The target is a UDP-3-O-[3-hydroxymyristoyl] glucosamine N-acyltransferase from Bacteroidota, an enzyme of lipid A biosynthesis. The sequence may cover just one domain.

Target sequence: MFHQSAYISKSARIGTGTILGPNVNIGPNVHVGCYNLINSRASLGHDTKMGSFNFISPNVSFSGNTCIGDENLFGINSATLPGVSLGHRNKISAGMIVDQNVNDDSVVFYRFKEKIIAVPKK

The site is a surface of loops, covered by a 65-residue minibinder with two helices. All structures and binding changes here are computed predictions, not observations.

Starting binder: DKDNFGNIDKLTDKQLERIIKYLQRAISYLEYQYYYDGEDEEDYKFLSNQAKKLKREVIRVLRNR

Predicted complex (target, then binder):
Amino acid sequence: MFHQSAYISKSARIGTGTILGPNVNIGPNVHVGCYNLINSRASLGHDTKMGSFNFISPNVSFSGNTCIGDENLFGINSATLPGVSLGHRNKISAGMIVDQNVNDDSVVFYRFKEKIIAVPKK
Amino acid sequence: DKDNFGNIDKLTDKQLERIIKYLQRAISYLEYQYYYDGEDEEDYKFLSNQAKKLKREVIRVLRNR
């Protein structure tokens, strides 16, 4: 079931039972398997291949040529760089930019956390 | 009306059970995101309702075998 605001390129293929939320963008030559939930404003870049049973939180961005296996959870506002491959049953922490391949059964988070520096208004 | 749910009659019981388990988890994650991460209510309702509808359809197929 696809929300009416979702955009799906003509060359994309989407399997049975996958749900697309509002304002999802599915790029050219994207292949998505079955029974995924792809939440609001997620973007699948060109030639991305996604398996089945994945949970994609809002605002997730997959760069072109990303490969994603099955049963992964992507946290809100996470992203991949181009050409990244992820296996199965991984959890990608919120706001994470995945810049390297990830095998199976992993939790991905920043090794070094950045602090927000708030500058007082004059 | 256009979806592949017309083909769910060909799935095995194990495949149907796997789908149901996934949908239960997805509904729980949607609820968590709505209450704890402040997600938009209308977006949550749309996705939650579609996942629940799909789950009910799969359960109906499994029970009628």
């Amino acid at each position: 079931m696809f929300h009416q605001s979702a955009y799906i390129s003509k060359s994309a293929r989407i399997g049975t039972g996958t749900i697309l939320g509002p304002n999802v963008n599915i790029g050219p030559n994207v292949h998505v398997g079955c029974y995924n939930l792809i939440n609001s404003r997620a973007s699948l870049g060109h030639d991305t291949k996604m398996g089945s049973f994945n949970f994609i939180s809002p605002n997730v961005s997959f760069s072109g040529n990303t490969c994603i296996g099955d049963e992964n959870l992507f946290g809100i506002n996470s992203a991949t760089l181009p050409g990244v491959s992820l296996g199965h049953r991984n959890k990608i922490s919120a706001g994470m930019i995945v810049d390297q391949n990830v095998n199976d059964d992993s939790v991905v988070f920043y090794r070094f956390k950045e602090k927000i520096i708030a500058v007082p208004k004059k | 009306d256009k979806d592949n749910f017309g083909n769910i009659d060909k799935l095995t019981d194990k495949q149907l059970e796997r789908i149901i388990k996934y949908l239960q988890r997805a509904i729980s994650y949607l609820e968590y995101q709505y209450y704890y991460d402040g997600e938009d209510e209308e977006d949550y309702k749309f996705l939650s309702n579609q996942a629940k509808k799909l789950k009910r359809e799969v359960i109906r197929v499994l029970r009628n075998r």

Binder helix 1 lies along target Y35, L37, F53 and F55, while helix 2 crosses target H3, I19 and P22. Each variant edits the baseline, meaning the best design so far.

## Variant 1

With F46Y and L54E, binding would probably be severely compromised. Binder position 46 loses target H3. E54 hydrogen-bonds to target Y35 but gives up leucine's packing against that ring and G17, and the binder settles differently. The new bond may be poor compensation for lost nonpolar contact.

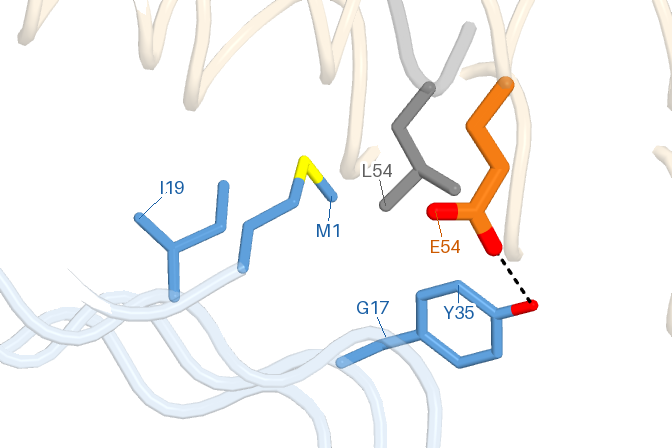
L54E near target G17, I19 and Y35, with the old side chain gray, the new one orange and target residues blue. Dashes in these pictures mark polar contacts in a single prediction; the text follows the consensus of the predictions, so the two can differ.

## Variant 2

Modeling suggests that, upon L30F and E39F, the binder loses much affinity. F30 keeps target L37 and F55, and loop residue F39 adds target I76 to its P58 contact. However, binder Q33 loses its hydrogen bonds to target N39 and S57, perhaps displaced by the added bulk.

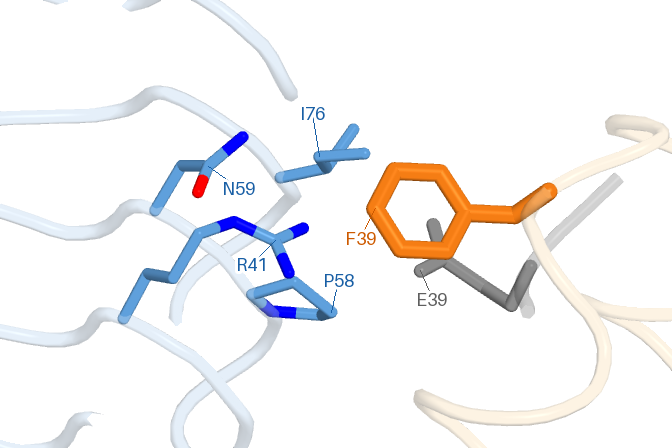
E39F with target R41, P58, N59 and I76.

## Variant 3

The predicted effect of L47K and A51L is strongly unfavorable for binding. K47 gains hydrogen bonds to target N39 and S40, and L51 firms up alanine's marginal contact with target I19. Yet binder L30 and Q33 leave target F55, so longer side chains on helix 2 may unseat helix 1.

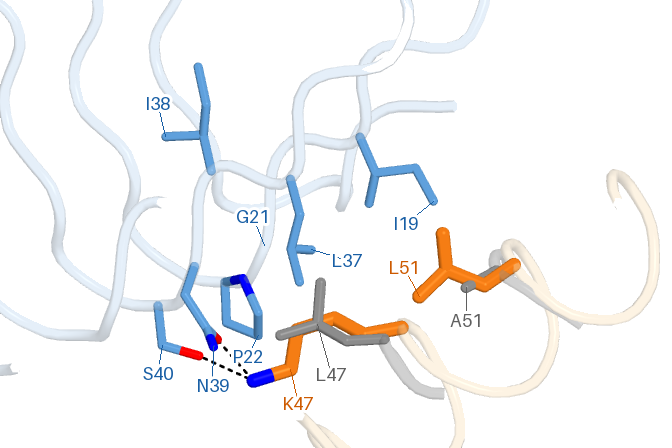
L47K and A51L with target I19, P22, N39 and S40.

## Variant 4

Given F46M and L54F, the variant is expected to fall short of the baseline in binding. M46 lets go of target H3, and F54 keeps target Y35 but loses G17. The binder moves, suggesting that hydrophobicity alone cannot replace the original shapes.

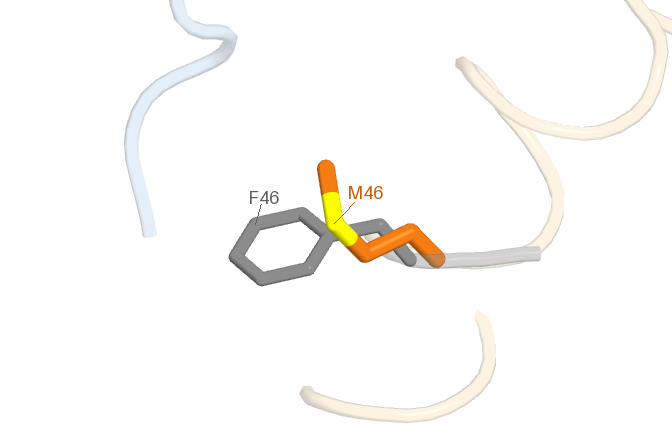
F46M, with the old binder laid onto the new pose and no target residue close enough to draw.

## Variant 5

If F46A and A51P are made, binding is likely to suffer badly. A46 no longer reaches target H3. P51 meets target M1 and I19, but proline lacks a backbone NH and may distort helix 2. The binder repositions, and its L30 loses target F55.

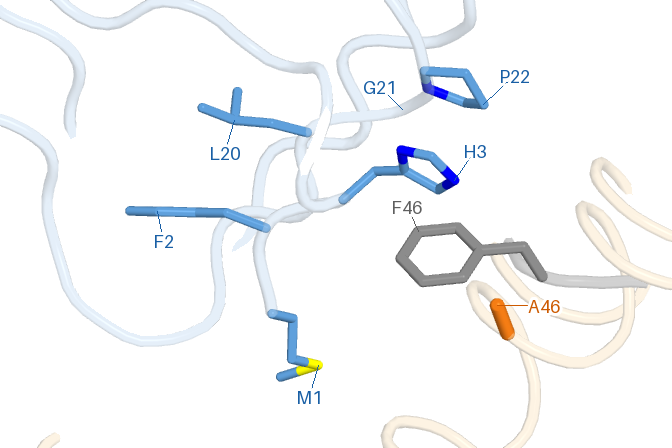
F46A with target M1, F2, H3 and P22.

## Variant 6

Upon Q33T and L54H, modeled affinity drops sharply. The shorter T33 forfeits glutamine's hydrogen bonds to target N39 and S57 and its contact with F55. H54 trades target Y35 for I19. Both edits give up an aromatic partner, which may explain the cost.

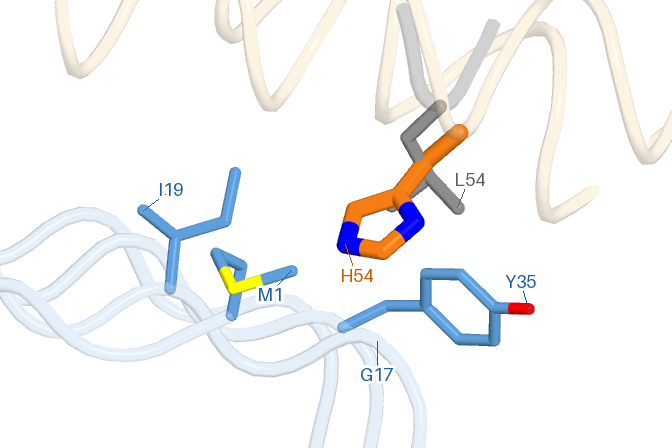
L54H with target G17, I19 and Y35.

## Variant 7

The computed effect of Y22F and E39L is favorable for binding. Without its hydroxyl, binder position 22 loses hydrogen bonds to the target backbone at Y35, L37 and N54, but the ring stays against target Y35, F53 and N54 and adds N36. L39 only grazes target N39 and P58, where glutamate rested on P58. Burying fewer polar groups may help, though neither edit is tested alone. Both enter the baseline.

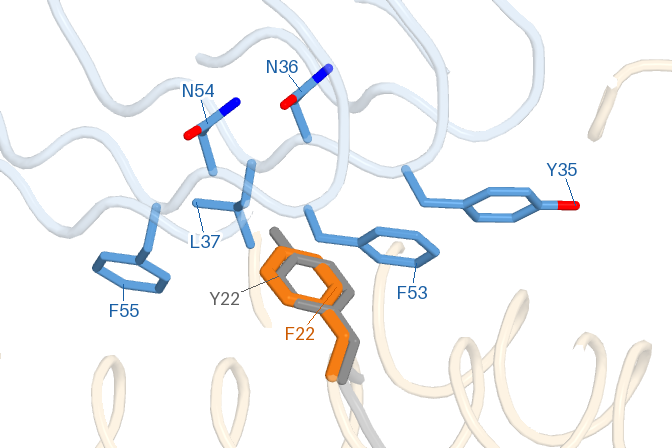
Y22F with target Y35, N36, F53 and N54.

## Variant 8

Given Q24E and G38D, the variant is expected to bind about as well as the baseline. Binder position 24 stays off the target, while loop residue D38 reaches target I76, which glycine did not. That contact brings no evident net gain, and neither edit is kept.

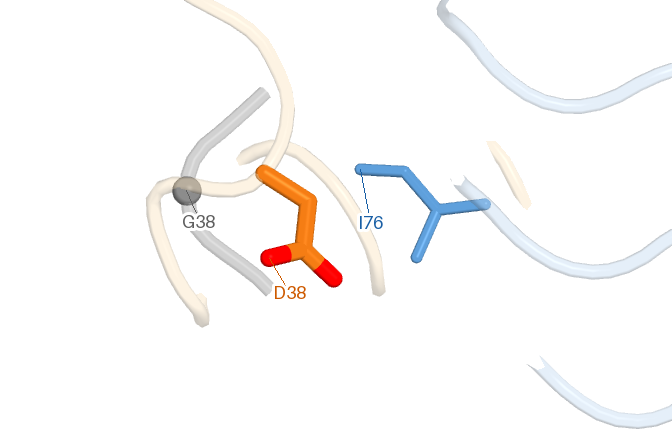
G38D beside target I76.

## Variant 9

With F22L and L54R, binding would probably be far weaker. L22 keeps target F53 and picks up E71, but loses Y35, N36 and N54, suggesting that leucine cannot fill the ring's space. R54 hydrogen-bonds to the backbone of target G17 and retains Y35, but loses M1 and brings charge to a largely nonpolar patch.

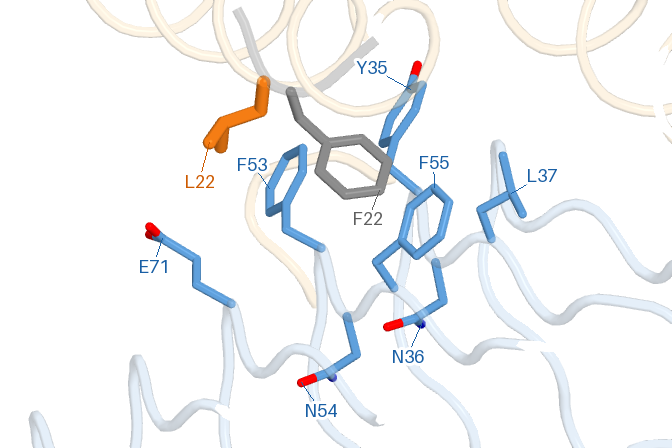
F22L with target Y35, N36, F53, N54 and E71.

## Variant 10

Modeling indicates a large loss of affinity upon F5S and L30D. Binder F5 lay against target C34, Y35 and F53, whereas serine only brushes T16 and Y35. D30 exchanges target L37 and F55 for a hydrogen bond to N39. Either loss of hydrophobic cover could account for the result.

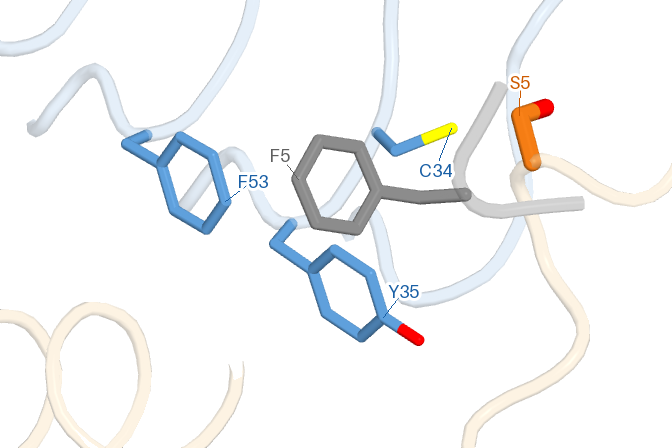
F5S with target C34, Y35 and F53.

## Variant 11

Together, Q33L, E41K and F46W are predicted to favor binding. W46 keeps target H3 and extends to F2 and I19. L33 sheds the hydrogen bonds to target N39 and S57 but stays on F55, and binder position 41 remains off the target. Broader nonpolar contact is a plausible cause, though the credit cannot be divided. All three are carried forward.

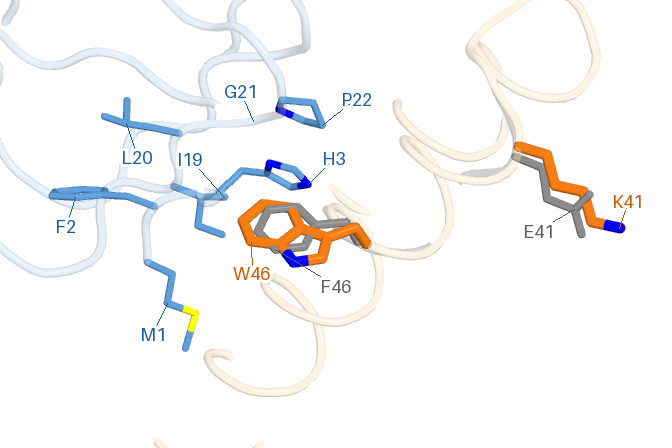
F46W and E41K, shown with target F2, H3 and I19.

## Variant 12

Given F5M and Y29H, the variant should roughly equal the baseline in predicted binding. M5 preserves the contacts with target C34, Y35 and F53, and H29 those with target F55 and L73. Both positions appear to accept substitutes that cover the same surface. The baseline stands.

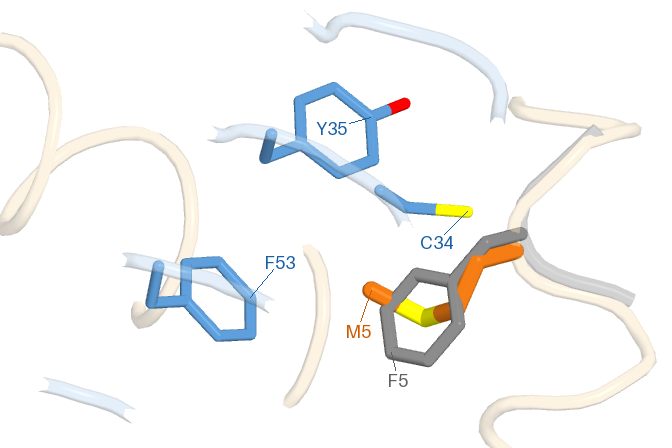
F5M with target C34, Y35 and F53.

## Variant 13

If Y29D and A51F are made, binding will probably be greatly impaired. D29 keeps target F55 but loses L73. F51 reaches target I19, L37 and F55, while binder F22 loses target Y35 and N36, and binder L30 loses L37. The new ring may crowd out existing contacts.

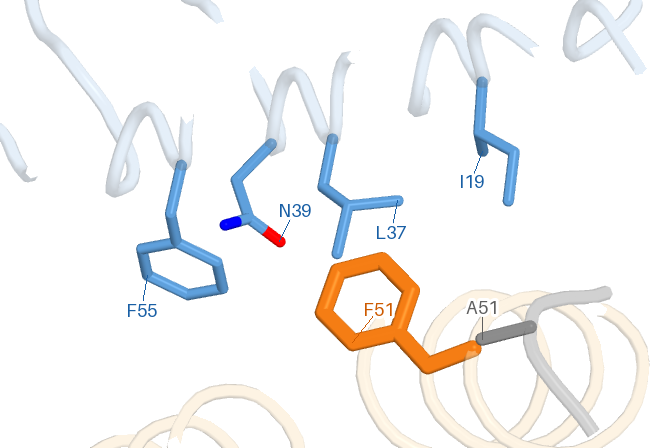
A51F with target I19, L37 and F55.

## Variant 14

Upon R18L, A26V and L30D, the modeled binder loses much of its affinity. L18 gives up the salt bridge to target E71 and the contact with F53. V26 adds target L37 to F55, but D30 leaves both, and the binder reorients. As in variant 10, aspartate seems ill suited to that hydrophobic surface, though other edits again share the blame.

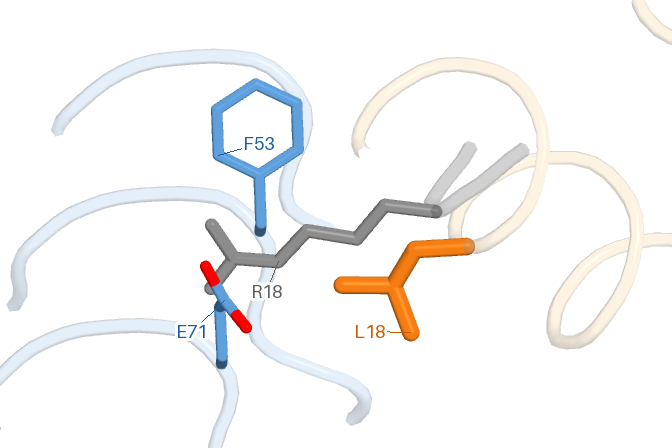
R18L near target F53 and E71, with the old binder laid onto the new pose.

## Variant 15

The predicted effect of L33A, L47E and L54M is heavily unfavorable. A33 loses target F55, and E47 keeps target N39 but loses P22. M54 retains target G17 and Y35 and adds I19, so the first two edits are the likelier causes.

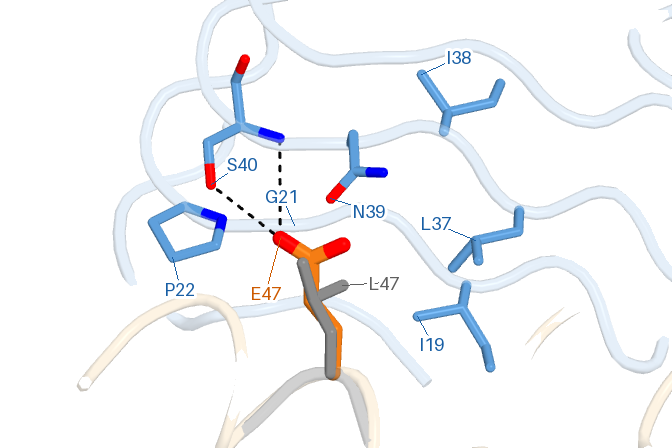
L47E with target G21, P22 and N39.

## Variant 16

Given I19S and L30I, the variant is expected to bind far less well than the baseline. S19 still meets target Y35 and F53, but with less nonpolar surface, and I30 keeps target L37 while losing F55. Binder F5 also leaves target C34, Y35 and F53, perhaps because isoleucine at binder position 19 supported it.

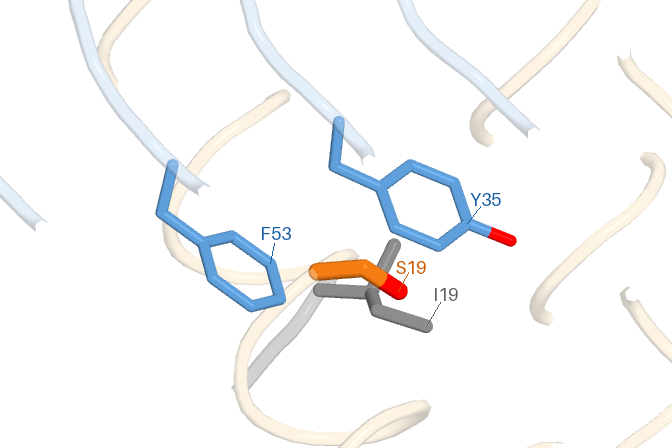
I19S with target Y35 and F53.

## Variant 17

With G6E and G38D, binding would probably improve. Binder G6 only skimmed target T16, whereas E6 hydrogen-bonds to it through both backbone and side chain and rests against C34. D38 again reaches target I76, and binder D43 loses its salt bridge to target R41. Since G38D brought no net gain in variant 8, G6E is the likelier contributor, although the partner edit and baseline differ. Both are kept.

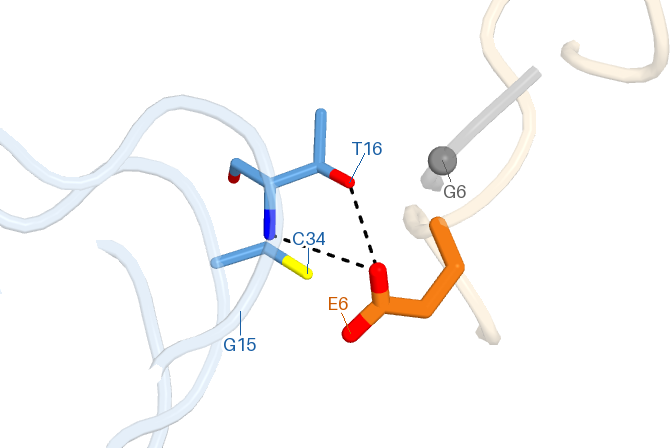
G6E with target G15, T16 and C34.

## The final design

Variant 17 is the best overall, carrying G6E, Y22F, Q33L, G38D, E39L, E41K and F46W. It is predicted to bind far better than the starting binder, with a confidently modeled interface.

Final binder: DKDNFENIDKLTDKQLERIIKFLQRAISYLEYLYYYDDLDKEDYKWLSNQAKKLKREVIRVLRNR

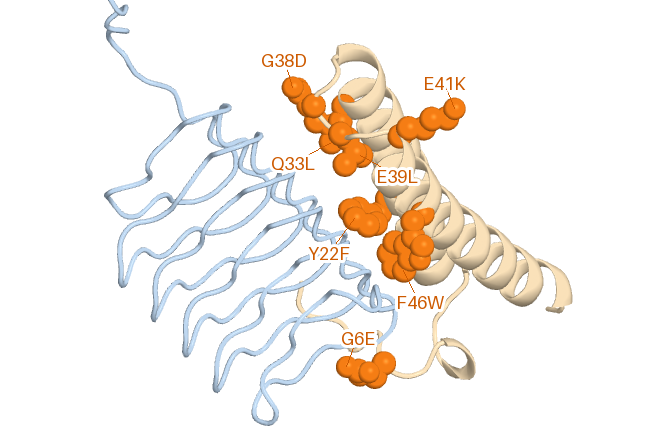
The final complex, with the target pale blue, the binder pale orange and side chains that differ from the start as orange spheres.

## What this target wants

The predictions favor hydrophobic cover over target Y35, L37, F53 and F55. On the binder, that means phenylalanine at 22, isoleucine at 19, leucines at 30 and 33, phenylalanine or methionine at 5, and tyrosine or histidine at 29. On helix 2, they favor tryptophan at 46 against target F2, H3 and I19, with leucines at 47 and 54 and a small residue at 51.

Polar contacts in the favored design include binder E6 to target T16, binder R18 to target E71 and binder D43 to target S40. The models argue against charge at binder positions 30, 47 and 54, shrinking the hydrophobic anchors, and bulk or proline at 51. Every variant combines edits, so these preferences remain inferences.